Side-chain replacements in an antibody Fv against a Rotaria DUF4476 protein

The target is a DUF4476 domain-containing protein from Rotaria, possibly just one domain of it.

Target sequence: MNSMAFDSLVDSVNETGFSNDRVDIIKTTISAAGIVSPSQVAQLLDLIQFSDGKLEVAKWAFDYIHYYDRALYPSVVGKALPFSDAKAELNEHIRRY

Starting Fv, numbered sequentially along each chain: VH: QVQLLESGGKLVKPGGSLRLSCAASGFTFSKSRMIWIRQAPGKGLEWISYISGDGSYIIYADSLMGRFTISRDNAKNSLYLQMNSLRTEDTAVYYCARLSPIKIGGRWYGEVLVHWGQGTLVTVSS VL: DIVMTQSPLSLPVTPGEPASISCRSSQSLRGSYGNSYLEWYLQKPGQSPQLLIYLASNRFSGVPDRFSGSGSGTDFTLKISRVEAEDAGVYYCMQNMQDTFTFGGGTKVEIK

All structures and binding effects here are computed predictions, and none has been measured.

The first variant is light-chain S32A+D99Y. In the starting design, our initial template, S32 rests against target D46, while D99 contacts target F50, S51 and F83 and hydrogen-bonds to both the backbone and side chain of S51. This pair is predicted to bind far more loosely than the template. No reliable bound arrangement emerges. A bulky tyrosine may be unable to reproduce the aspartate's close hydrogen bonds, but the alanine could contribute too.

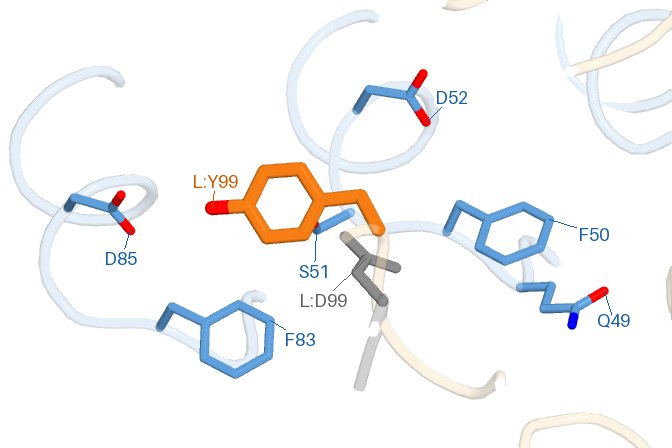
Light-chain D99Y near target F50, S51 and F83, with the old side chain gray, the new one orange and target residues blue. The close-ups each come from a single predicted structure, whose polar contacts are dashed; some don't hold up in repeat predictions, and the text doesn't count them.

Heavy-chain E111Q changes a CDR-H3 glutamate that lies against target F18 and F50, hydrogen-bonds to the backbone of target S19, and uses its own backbone to bond to target Q49. Think of it as a large predicted downgrade. The complex cannot be modelled with confidence. Glutamine keeps the shape but drops the charge, so the carboxylate probably matters, perhaps as a strong acceptor for a backbone NH.

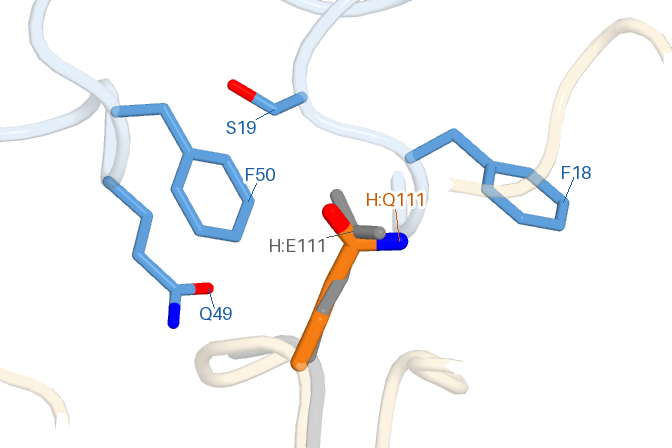
Heavy-chain E111Q with target F18, S19, Q49 and F50.

Heavy-chain W108I replaces a tryptophan that covers target E15, T16 and G17 and hydrogen-bonds to the E15 backbone. Its own backbone bonds to target N14 and R22. With isoleucine in place, the binder is predicted to underperform the template. The N14 and R22 bonds and the T16 and G17 packing survive, but both E15 contacts go. A small branched side chain probably covers this stretch less well than a broad indole.

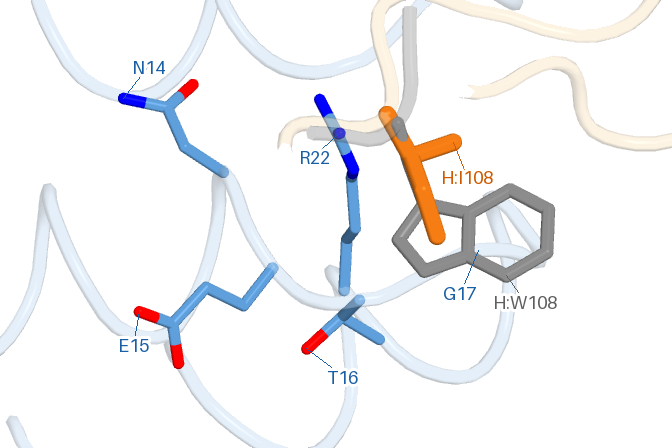
Heavy-chain W108I with target N14, E15, T16, G17 and R22.

In heavy-chain P101R+R107F, the original proline sits on target G17 and F18, and the original arginine touches and hydrogen-bonds to target N14. The way I read the prediction, this is a heavy loss for binding. There is no trustworthy complex to inspect. Arginine may crowd the proline's spot, and phenylalanine cannot make the side-chain hydrogen bond, so either could be responsible.

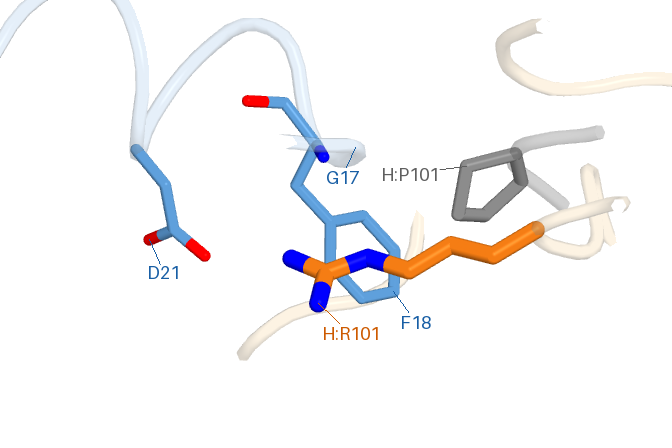
Heavy-chain P101R, overlaid on the template's pose, with target G17, F18 and D21.

Next, heavy-chain L99F + light-chain M97R. The leucine contacts target F50, and the methionine only grazes target Q49. Here's my read on the model: a gain in affinity, and this variant becomes the template. The phenylalanine stays on F50, and light-chain F101 now joins it. The arginine finds no stable contact, and heavy-chain W108 loses its hydrogen bond to target E15. A fuller aromatic enclosure of F50 is a plausible explanation, though neither replacement is tried alone.

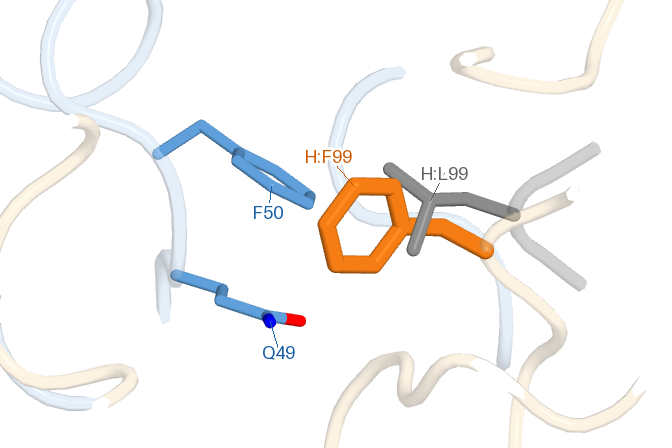
Heavy-chain L99F with target Q49 and F50.

Heavy-chain R98Y+P101T alters an arginine that just brushes target F18 and the proline on target G17 and F18. Predicted affinity goes down. Threonine keeps both of the proline's contacts, tyrosine makes no lasting one, and heavy-chain W108 even regains its bond to target E15. The contacts do not explain the drop. Both original residues may help shape CDR-H3.

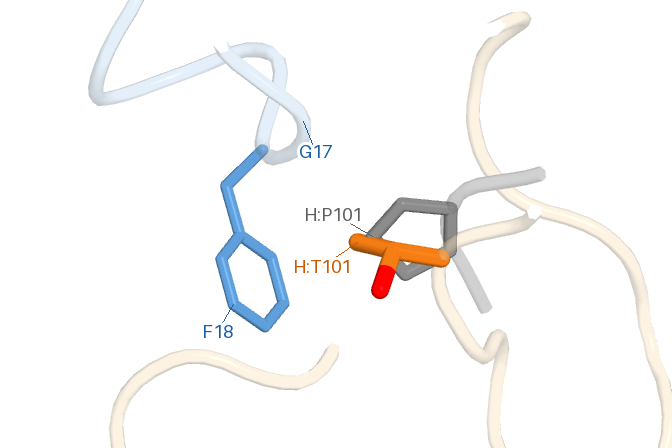
Heavy-chain P101T with target G17 and F18.

In heavy-chain S32L + light-chain D99S, the serine being replaced hardly reaches target F18. The aspartate touches target F50, S51 and F83 and bonds to S51, although it sits near the like charge of target D52. This pair is expected to bind much more loosely. Leucine reaches F18, but heavy-chain K31 loses contact with that ring. The new serine keeps the S51 hydrogen bonds and gives up all the packing. Added bonds from heavy-chain Y50 to target D52 and heavy-chain W108 to target E15 do not compensate. The aspartate's fit may matter more than its awkward charge, though the leucine could also be at fault.

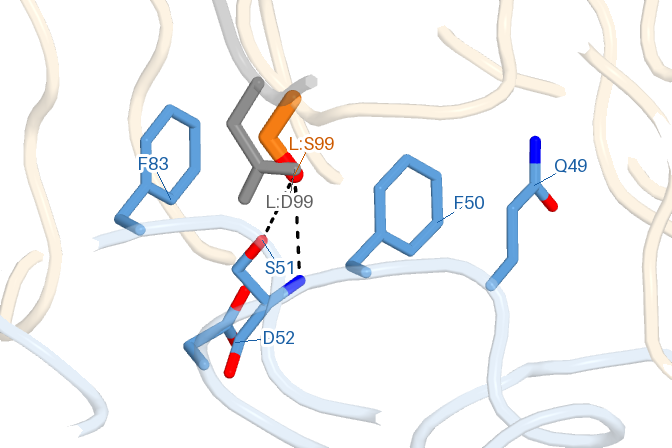
Light-chain D99S with target F50, S51, D52 and F83.

Heavy-chain W108V + light-chain F101E replaces the tryptophan over target E15 to G17 and the phenylalanine against target F50. Think of this as a severe downgrade in computed binding. The model settles on no dependable pose. Valine probably covers too little, as isoleucine seemed to, and glutamate would put a charge beside a hydrophobic ring. Their shares cannot be separated.

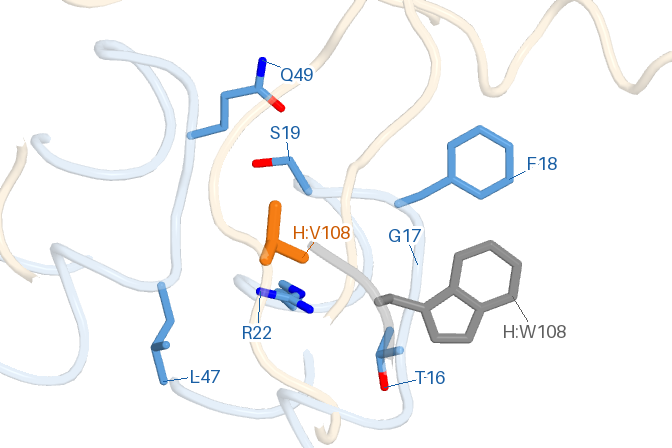
Heavy-chain W108V, overlaid on the template's pose, with target T16, G17, F18 and R22.

Heavy-chain R98K+G110T involves two marginal contacts, the arginine with target F18 and the glycine with target Q49. With these in place, the binder falls short of the template in the prediction. Lysine has no consistent target contact, and threonine still only skims Q49. So little changes at the interface that I suspect loop geometry, since glycine allows backbone angles that threonine resists and arginine may support the loop's base.

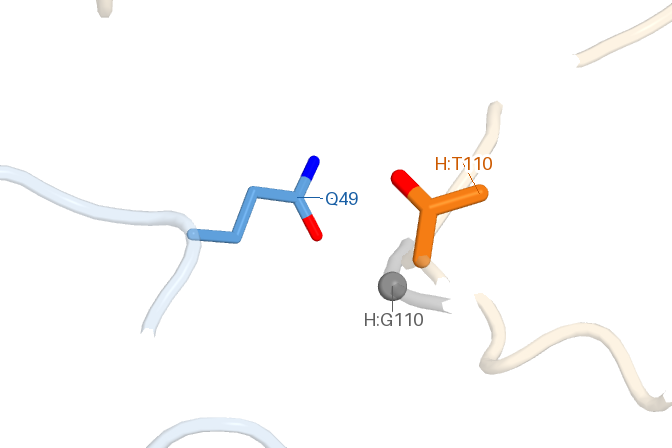
Heavy-chain G110T with target Q49.

Heavy-chain E111H returns to the glutamate that touches target F18 and F50 and bonds to target S19 and Q49. The way I see it, this is a major predicted loss. Histidine contacts all four residues and adds a hydrogen bond to Q49, while the backbone of light-chain S32 gains one to target D46. The bond to the S19 backbone disappears, however. The extra contacts apparently cannot substitute for a well-placed carboxylate.

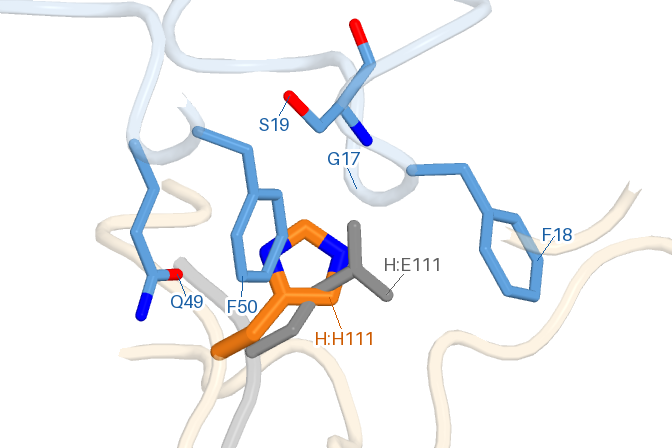
Heavy-chain E111H with target G17, F18, S19, Q49 and F50.

Heavy-chain S32Y changes, by itself, the CDR-H1 serine at the edge of target F18. My read is a gain in modelled affinity, and it is carried forward into the template. Tyrosine now packs against F18. Elsewhere, heavy-chain I59 reaches target F83, heavy-chain W108 recovers its bond to target E15, and the light-chain S32 backbone bonds to target D46. The ring probably fills space that serine leaves open. Leucine also reaches F18, so aromatic shape may count, but its accompanying replacement clouds that comparison.

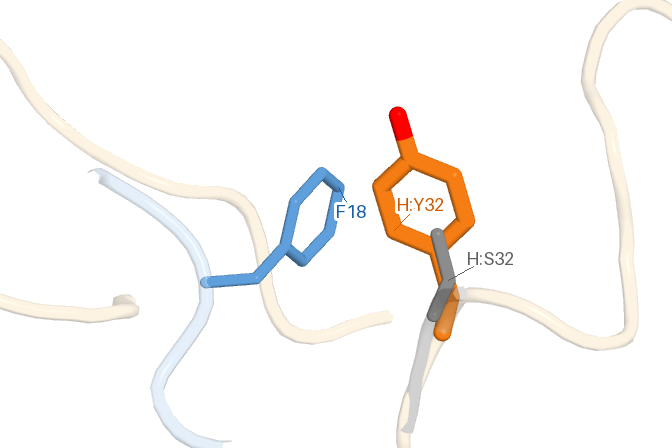
Heavy-chain S32Y with target F18.

With heavy-chain R33N+I59F, the outgoing arginine hydrogen-bonds to target N20, lies on target F50 and forms a salt bridge with target D52. The isoleucine touches target F83. Predicted affinity falls sharply. Asparagine keeps only the F50 contact, and phenylalanine still touches F83. The likeliest cause is that a short, neutral side chain loses both polar links, although the phenylalanine is not cleared.

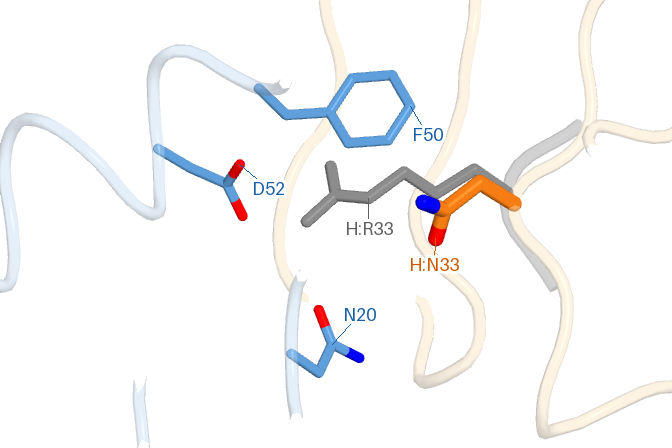
Heavy-chain R33N with target N20, F50 and D52.

Light-chain T100R replaces a CDR-L3 threonine that leans on target F83. This variant is predicted to bind about as well as the template, which stays unchanged. Arginine also contacts F83, while heavy-chain I59 loses that residue and light-chain F101 loses target F50. The position seems to accommodate a long side chain without offering its charge a partner.

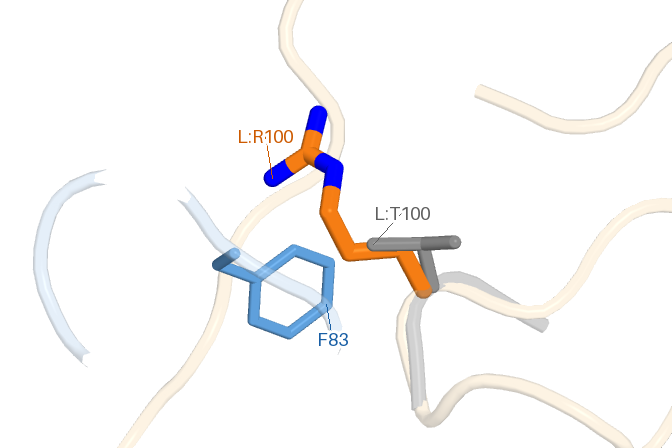
Light-chain T100R with target F83.

Heavy-chain E111Q comes up again on the updated template, where the glutamate still contacts target F18, S19, Q49 and F50. Think of it as another steep downgrade in predicted binding. This time there is a pose to examine. Glutamine retains the Q49 bond and F50 packing but loses F18 and the S19 backbone bond, and a new salt bridge from heavy-chain R107 to target D11 does not rescue it. Histidine loses the same S19 bond, which supports the inference that this bond is an anchor.

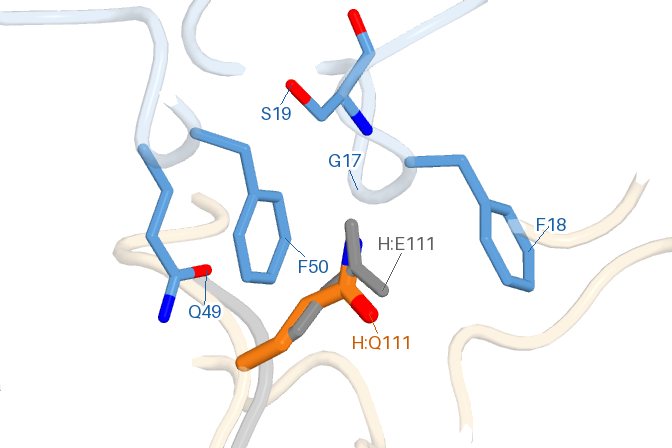
Heavy-chain E111Q with target G17, F18, S19, Q49 and F50.

Heavy-chain S52K + light-chain G31N changes a CDR-H2 serine that scarcely touches target D52 and a CDR-L1 glycine just as loosely placed by target D46. With both in place, the binder is predicted to outperform the template and replaces it. Lysine forms a salt bridge with D52, while asparagine remains marginal. Some packing is lost, from heavy-chain I59 and light-chain D99 on target F83 and from light-chain S32 on D46. The salt bridge is the natural explanation, though the pair is not split to show it.

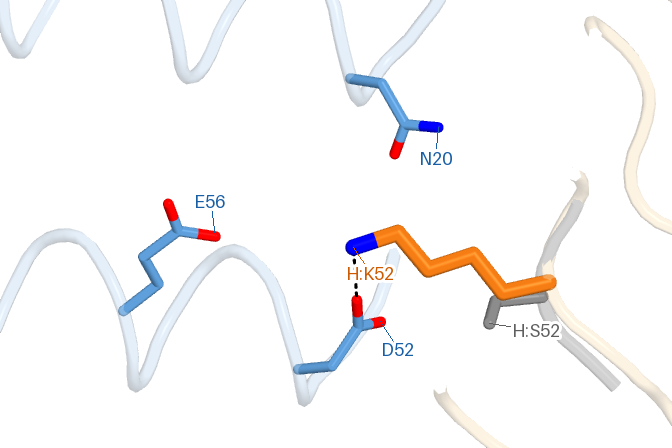
Heavy-chain S52K with target N20, D52 and E56.

That variant is the best overall, with a confidently modelled interface and far better predicted binding than the start. It carries heavy-chain S32Y+S52K+L99F and light-chain G31N+M97R. In this model, light-chain R97 also forms a salt bridge with target D46, though it lies near the like charge of target K54.

Final sequence: VH: QVQLLESGGKLVKPGGSLRLSCAASGFTFSKYRMIWIRQAPGKGLEWISYIKGDGSYIIYADSLMGRFTISRDNAKNSLYLQMNSLRTEDTAVYYCARFSPIKIGGRWYGEVLVHWGQGTLVTVSS VL: DIVMTQSPLSLPVTPGEPASISCRSSQSLRNSYGNSYLEWYLQKPGQSPQLLIYLASNRFSGVPDRFSGSGSGTDFTLKISRVEAEDAGVYYCMQNRQDTFTFGGGTKVEIK

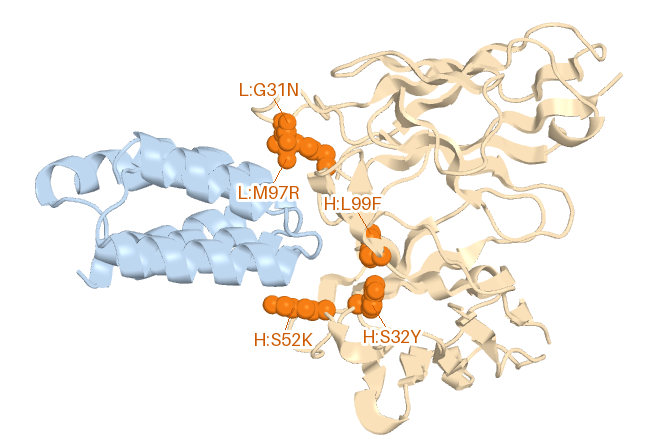
The final complex, with the target pale blue, the binder pale orange and side chains that differ from the start as orange spheres.

For this target, the predictions favor aromatic packing around two phenylalanines. Target F18 takes heavy-chain Y32 alongside P101, and target F50 takes heavy-chain Y50 and F99 with light-chain F101. Heavy-chain position 111 touches both rings and prefers glutamate, probably for its bond to the target S19 backbone, while position 108 prefers a broad tryptophan over target E15 to G17. Long positive side chains at heavy-chain 33 and 52 appear to suit target D52, and light-chain D99 is worth keeping against target S51. Light-chain position 100 tolerates either threonine or arginine.

The predictions argue against glutamine or histidine at heavy-chain 111 and against shrinking heavy-chain W108. On the weaker evidence of paired replacements, they also discourage shortening heavy-chain R33, putting a charge at light-chain 101, or disturbing heavy-chain R98, P101, R107 and G110. The most promising changes extend a nearby side chain toward a matching ring or charge while leaving the existing anchors intact.